# Substitutions in a minibinder against a Lysobacter protein

The target is a carboxymuconolactone decarboxylase-like domain-containing protein from Lysobacter: METAMSARLDYNAVDPQGTRALAGLQSYVDKSGLERSLIDLVNVRISQINGCAYCLRVHTEEAVARGESHRRLHLLRVWAEGPFTARERAALAWAEAITAVNQAPVSDAVYAGVSEHFGDHDLVALTYAAISMNAWNRLAIAFRKPDPALAA

The starting design is a 68-residue minibinder: MSLAEEVKKNPKSREAFREFLKESEMGEIFGYRAEMYGIDIDNMDDEDIDLMFDVLSDDDKAELRRMI

The two are predicted to dock like this:
């Protein structure tokens, strides 16, 4: 512990069926019809909040590969004042509220705001997108998922 | 027969799918998803193939179909 941050269990190797179940939830999100660019923003923002270095690297690089701007990603932690659309801001506010459920209620104001921009099916998909990313973050953090790309 | 079922059933199509996942313009994204999911692209079972197919866009599937 004191010499270097070391990996814990490799949860994929111990029981790949758990990872496959979670990948199935991500597959639902990917097929939901929700914009891939929006899912990318949600994934990066939740990874910033939870402090998952592995997930933050992967999803930032994924977003850039799909054409997301570095400027928008640098400003994502301050999205309320950044170059984001009203729909994106509503999704990010919702994703933050879902991430913080153990700290504060999911307020009626945030719900009304997201409902203004997302129909029922899209809102459910957005909620599962946020849940899915939180689950991936928790696995990687809890077991200190190794990332050779961060070893520099 | 779906493209995913073609890949599952035909060894040449499965080999082409593996090459597509590695070598296409979007190969970095496919690599990130395989890593995230714990999938070895060189050793995919049928469930792995289904999961990776859900990552493909319609444009990706059209490109793959041309290769098979």
């Amino acid at each position: 512990m004191e010499t270097a941050m070391s990996a814990r269990l490799d949860y994929n190797a111990v029981d790949p069926q758990g990872t496959r179940a979670l990948a199935g939830l991500q597959s639902y999100v990917d097929k939901s019809g929700l914009e891939r660019s929006l899912i990318d923003l949600v994934n990066v923002r939740i990874s910033q909040i939870n402090g998952c270095a592995y997930c933050l690297r992967v999803h930032t690089e994924e977003a850039v590969a799909r054409g997301e701007s570095h400027r928008r990603l640098h400003l994502l932690r301050v999205w309320a004042e950044g170059p984001f659309t009203a729909r994106e801001r509503a999704a990010l506010a919702w994703a933050e509220a879902i991430t913080a459920v153990n700290q504060a209620p999911v307020s009626d104001a945030v719900y009304a705001g997201v409902s203004e921009h997302f129909g029922d099916h899209d809102l459910v998909a957005l909620t599962y997108a946020a849940i899915s990313m939180n689950a991936w973050n928790r696995l990687a953090i809890a077991f200190r998922k190794p990332d050779p790309a961060l070893a520099a | 027969m779906s493209l995913a079922e073609e890949v599952k059933k035909n060894p040449k199509s499965r080999e082409a799918f593996r090459e597509f996942l590695k070598e296409s313009e979007m190969g970095e994204i496919f690599g990130y998803r395989a890593e995230m999911y714990g999938i070895d692209i060189d050793n995919m079972d049928d469930e792995d193939i289904d999961l990776m197919f859900d990552v493909l866009s319609d444009d990706d599937k059209a490109e793959l179909r041309r290769m098979i």

The site on the target is mostly helical, with nonpolar and aromatic residues (Ala23, Tyr54, Val58, Trp136) among charged ones (Arg20, Asp30, Arg36, Glu61, Glu62, Arg66). The binder meets it mainly through helices 3 and 4.

All structures and binding outcomes here are computed predictions, not measurements. Each variant is built on and compared with the reference, the best design so far.

1. Binder Leu56, in a loop, only grazes target Arg36. Does L56A bring stronger predicted binding than the starting design has? No, predicted binding weakens. Ala56 makes no lasting contact, and binder Val55 loses its backbone hydrogen bond to Arg36. The leucine may help hold this stretch of chain in position.

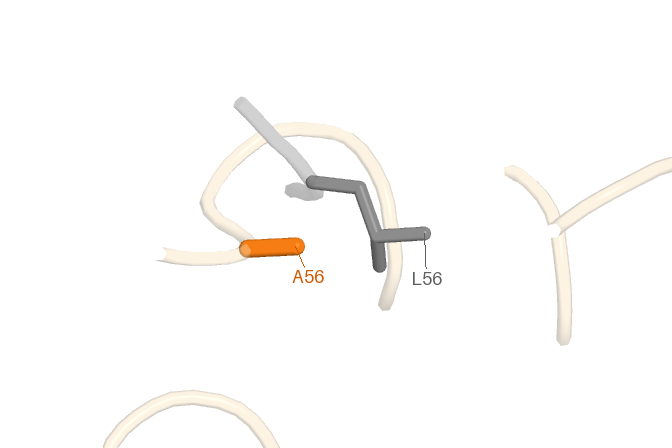
L56A, with the old side chain gray and the new one orange; target residues, blue in the close-ups, are too distant to appear here. Here and below, any dashes link polar atoms that lie close in one sampled model; a bond that most other predictions lack is treated as absent in the text.

2. Binder Glu35, on helix 3, rests against target Tyr54. Would one expect E35D to bind less well than the reference? No, better binding is expected, and E35D is carried forward. Asp35 hydrogen-bonds to Tyr54 and forms a salt bridge with target Lys145, while binder Met36 gains a backbone hydrogen bond to Tyr54. The shorter side chain seems to place its carboxylate better.

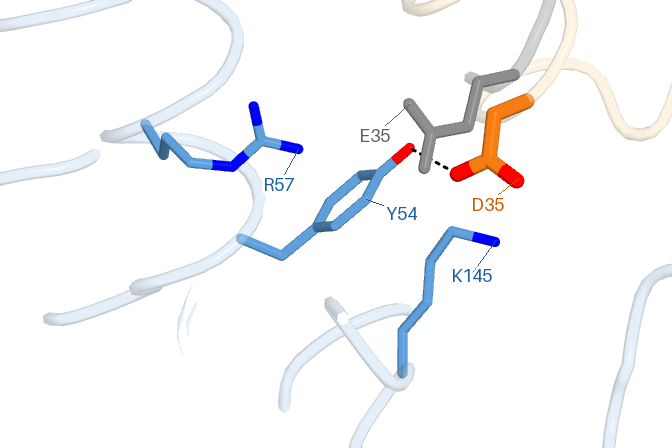
E35D beside target Tyr54, Arg57 and Lys145.

3. Binder Tyr37 lies against target Ala23, Gln26 and Trp136, and binder Leu51 also touches Ala23. Does Y37S/L51Y make a better binder? No, it is predicted to make a far worse one. The variant cannot be placed reliably on the target. Removing one ring may leave a gap and adding another may crowd Ala23, but the two effects cannot be separated.

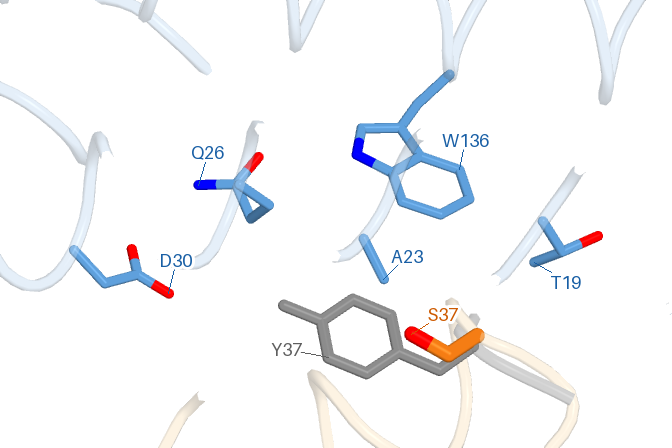
Y37S with target residues including Ala23, Gln26 and Trp136.

4. On helix 3, binder Tyr32 touches target Val58 and Glu61 and hydrogen-bonds to the latter. Could Y32F weaken the interaction? Unlikely; predicted binding stays similar, and the reference stands. Phe32 keeps the packing without the hydrogen bond, and binder Val55 loses its backbone bond to target Arg36. The hydroxyl appears to add little here.

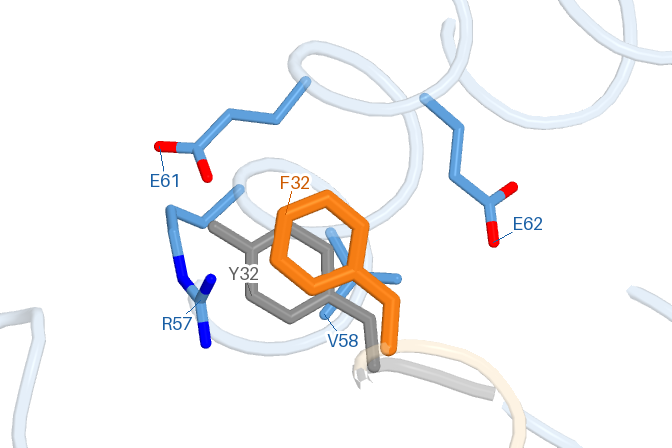
Y32F near target Arg57, Val58, Glu61 and Glu62.

5. Y37F removes the hydroxyl from the binder ring that meets target Ala23, Gln26 and Trp136. Is it true that variant and reference bind about equally? No, the variant is predicted to bind worse. Phe37 touches the same residues, so its contacts do not explain the drop. Binder Val55 loses its backbone bond to target Arg36, but that also happens with Y32F at no evident cost.

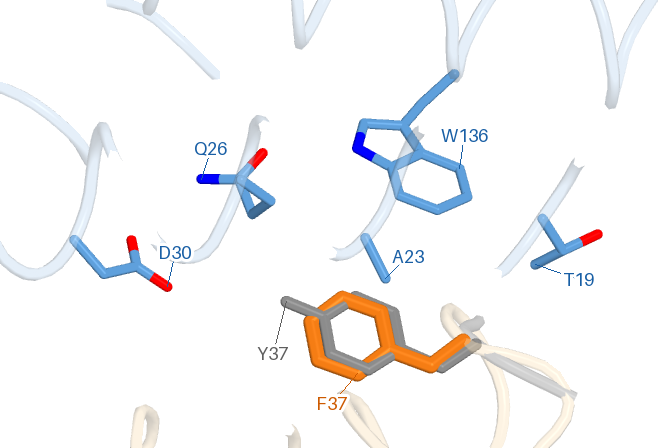
Y37F among target Thr19, Ala23, Gln26, Asp30 and Trp136.

6. Binder Asp35 engages target Tyr54 and Lys145, while binder Met36 sits against target His59 and Trp136 and makes a backbone bond to Tyr54. True or false: D35E/M36Q would favor binding? False; modeled binding weakens. Glu35 only brushes its neighbors, and Gln36 retains just the Trp136 contact. Undoing E35D probably contributes, and a polar amide may suit this aromatic patch less well than methionine does.

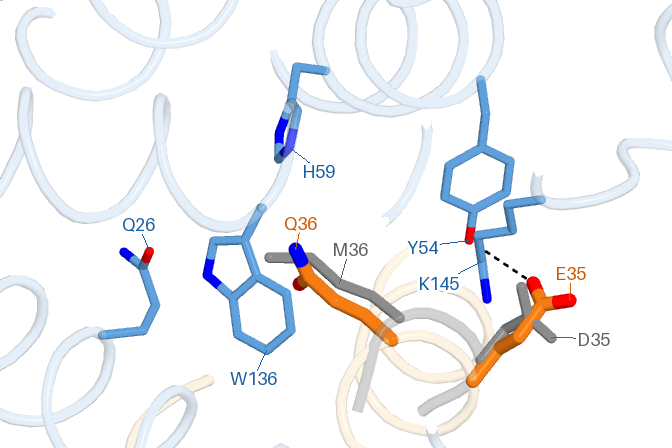
D35E/M36Q with target Gln26, Tyr54, His59, Trp136 and Lys145.

7. On helix 4, binder Glu47 and Asp48 both form salt bridges with target Arg20. Does E47L/D48L strengthen binding? No, predicted binding falls steeply, and no dependable bound arrangement emerges. Leucines cannot pair with arginine's charge, which suggests that the acids anchor this end of the interface, though their individual shares are unknown.

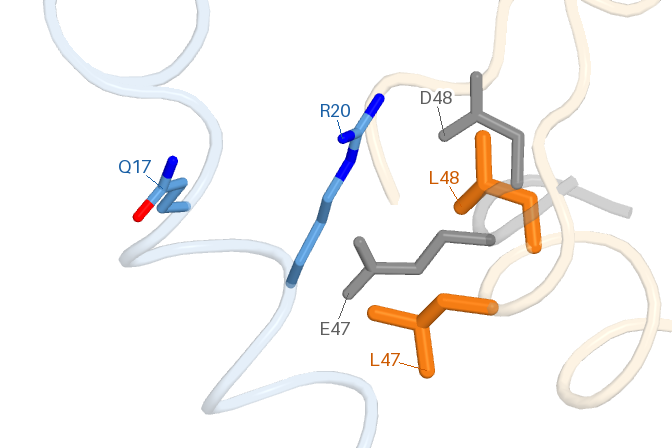
E47L/D48L beside target Gln17 and Arg20.

8. Binder Val55, at the end of helix 4, makes a backbone hydrogen bond to target Arg36. Is V55A expected to bind less well than the reference? Yes, weaker binding is predicted. Ala55 keeps that bond and binder Leu56 gains one to the same arginine, so the contacts leave the result unexplained.

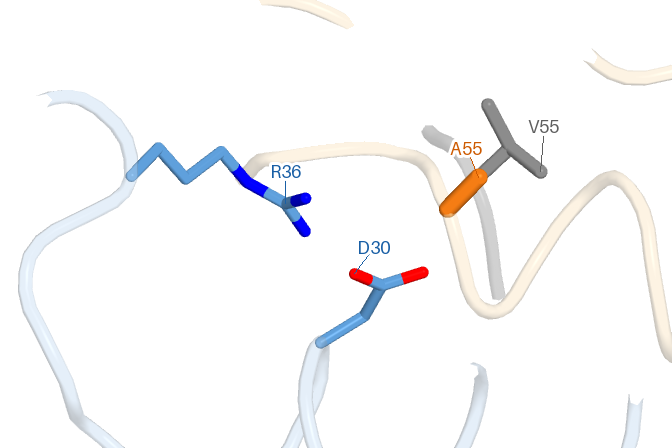
V55A near target Asp30 and Arg36.

9. Binder Leu51 reaches from helix 4 to target Ala23. Does L51F improve the binder? No, the prediction is far worse. Phe51 touches target Arg20 as well as Ala23, but binder Tyr32 loses its packing with target Val58 and its hydrogen bond to target Glu61. Binder Asp35 also loses its salt bridge to target Lys145. The bulkier ring probably shifts the whole binder.

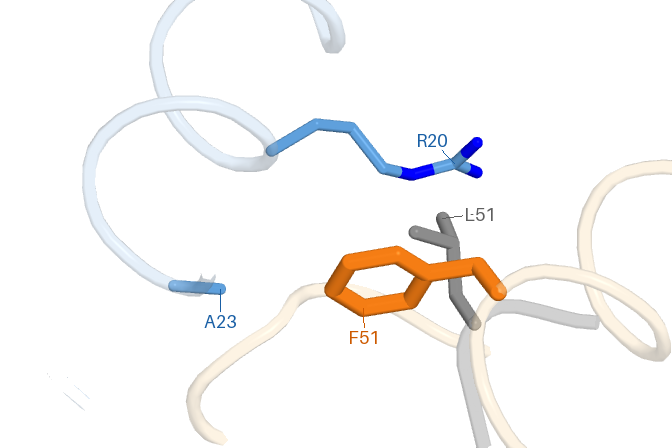
L51F with target Arg20 and Ala23, the old binder overlaid on the new pose.

10. Binder Asp45, in a loop, forms a salt bridge with target Arg20. Could D45W weaken the interaction? Yes, it is predicted to. Trp45 leans against the arginine, but that packing apparently cannot replace the charge pairing.

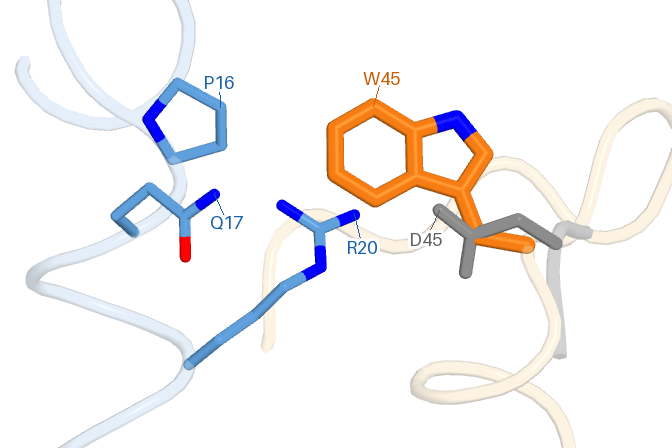
D45W near target Pro16, Gln17 and Arg20.

11. D35L/Y37Q replaces both the binder's acid at target Tyr54 and Lys145 and its ring at target Ala23, Gln26 and Trp136. True or false: variant and reference bind about equally? False; predicted binding is far worse, with no trustworthy placement on the target. Losing a polar anchor and aromatic packing together plausibly unseats helix 3.

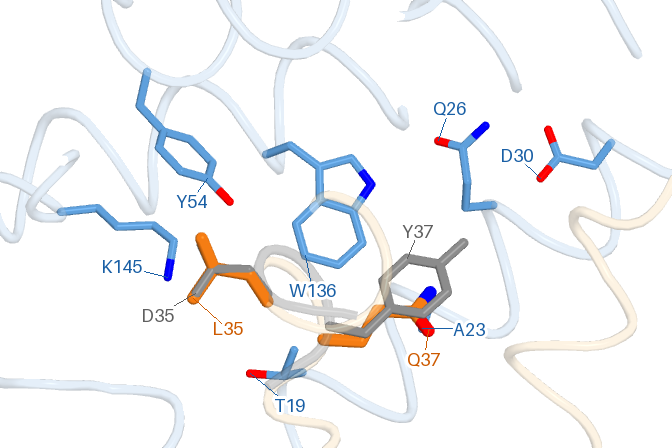
D35L/Y37Q overlaid on the earlier design's pose, with target residues including Ala23, Tyr54, Trp136 and Lys145.

12. Binder Tyr32 contacts target Val58 and Glu61, whereas binder Ile49, on helix 4, has no consistent target contact. True or false: Y32N/I49V would favor binding? True in the prediction, and both substitutions join the reference. Asn32 hydrogen-bonds to target Arg57 and Glu61 while still touching Val58, and binder Ile29 gains contact with Glu61. An amide can both accept and donate hydrogen bonds, which may suit these oppositely charged partners. Val49 stays off the interface, although an indirect contribution remains possible.

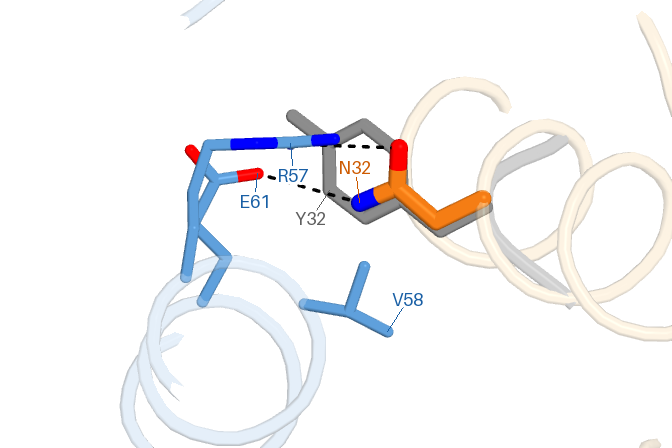
Y32N beside target Arg57, Val58 and Glu61.

13. Binder Arg65, on helix 5, makes no lasting contact with the target. Does R65K bring stronger predicted binding? No, predicted binding roughly matches the reference, which is retained. Lys65 finds no partner either, so this charge-preserving swap probably leaves the interface undisturbed.

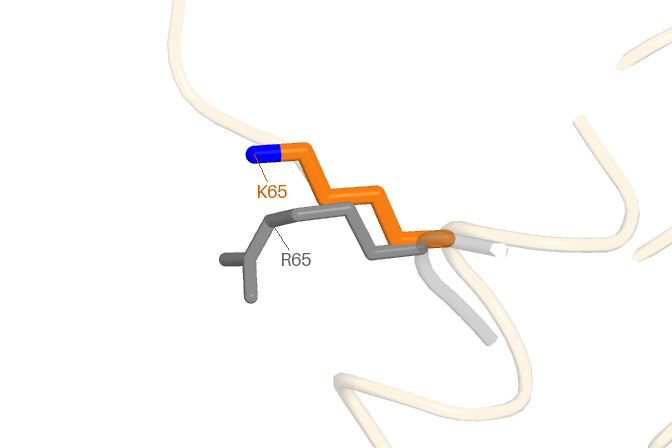
R65K, with no target residue near enough to draw.

14. Binder Ser57 sits in a loop without a regular partner on the target. Would one expect S57D to bind less well? No, better binding is expected, and this variant becomes the reference. Asp57 lies against target Arg66 and forms a salt bridge with it. That arginine also gains packing from binder Met26 and a backbone bond from binder Val55. Binder Arg33 is now near target Arg36 instead of Arg66. The new acid likely helps hold Arg66 where the binder can surround it.

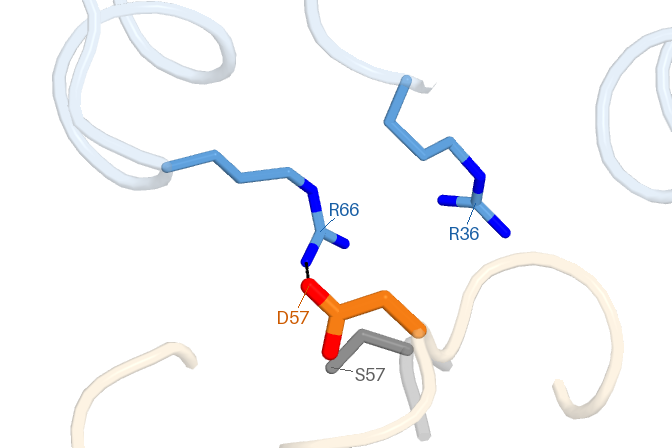
S57D with target Arg36 and Arg66.

15. Binder Asp35 hydrogen-bonds to target Tyr54 and pairs with target Lys145. Does D35Q make a better binder? No, a worse one in the model. Gln35 only skims the surface, and binder Asn32 loses its hydrogen bond to target Arg57. Since glutamate also trails aspartate here, short reach seems to matter, perhaps along with charge.

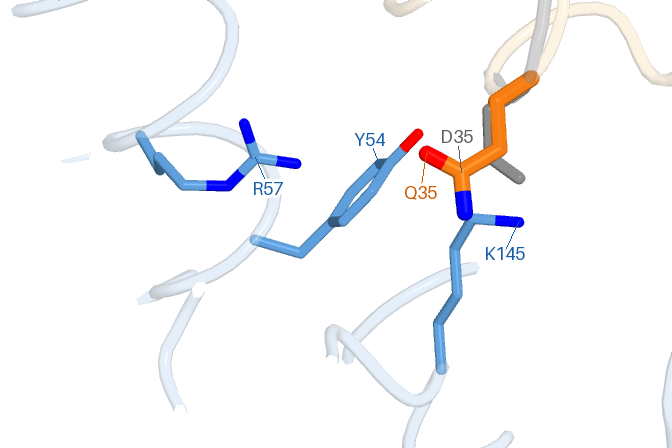
D35Q near target Tyr54, Arg57 and Lys145.

16. Binder Arg33 bridges target Asp30 and Glu62, and binder Tyr37 covers target Ala23, Gln26 and Trp136. Could R33K/Y37R weaken the interaction? Yes, a large loss is predicted. Lys33 keeps only the Glu62 bridge, while Arg37 pairs with Asp30 and leaves Gln26 and Trp136. Some contacts with target Arg57 and Arg66 also disappear. Losing the ring is a plausible cause, but neither substitution is tested alone.

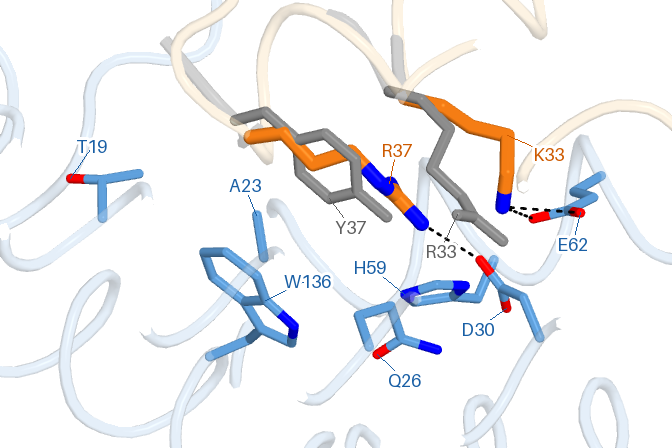
R33K/Y37R with target residues including Ala23, Asp30, Glu62 and Trp136.

17. Binder Asn32 hydrogen-bonds to target Arg57 and Glu61, and binder Glu47 pairs with target Arg20. Is it true that N32W/E47D binds about as well as the reference? No, it is predicted to bind worse. Trp32 rests on target Arg57, Val58 and Ala149 without those hydrogen bonds, while Asp47 keeps the salt bridge. That makes position 32 the likelier cause, without isolating it.

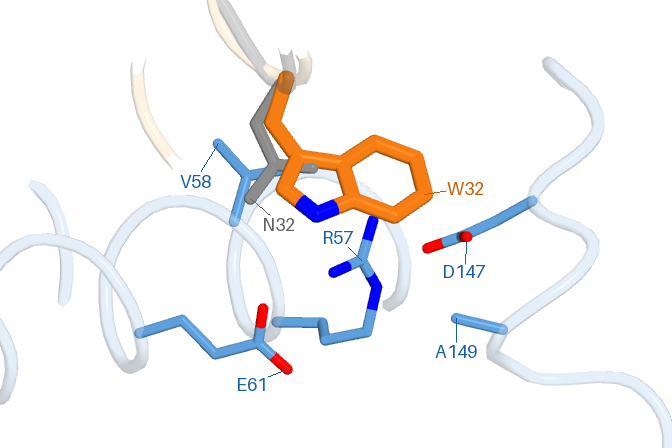
N32W among target Arg57, Val58, Glu61, Asp147 and Ala149.

The best design carries Y32N/E35D/I49V/S57D. Its interface is modeled with confidence, and it is predicted to bind far better than the start: MSLAEEVKKNPKSREAFREFLKESEMGEIFGNRADMYGIDIDNMDDEDVDLMFDVLDDDDKAELRRMI

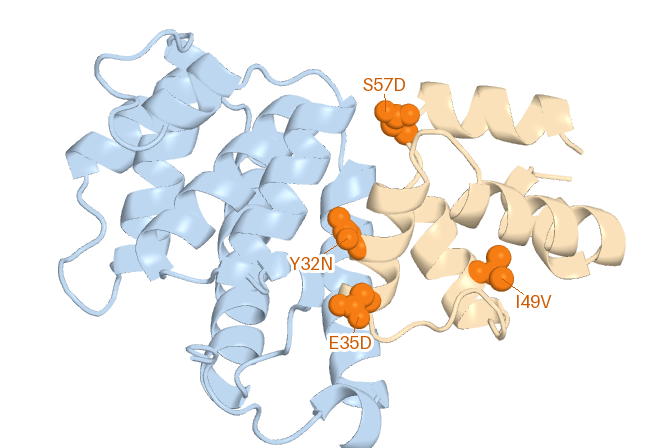
The whole final complex, with the target pale blue, the binder pale orange and the side chains that differ from the start as orange spheres.

Against this target, the predictions favor acids facing its basic residues. Binder Asp45, Glu47 and Asp48 gather around target Arg20, binder Asp57 meets target Arg66, and a short aspartate at binder position 35 reaches target Tyr54 and Lys145. The best design also keeps Arg33 between target Asp30 and Glu62, and has a small amide at position 32 for target Arg57 and Glu61, though that arrives together with I49V.

For packing, the predictions favor binder Tyr37 and Leu51 over target Ala23, probably Met36 against target His59 and Trp136, and binder Val55 and Leu56 over alanine. They argue against hydrophobic replacements for the acids around target Arg20, a longer side chain at binder position 35, an aromatic ring at 51, and replacing Tyr37, even with phenylalanine.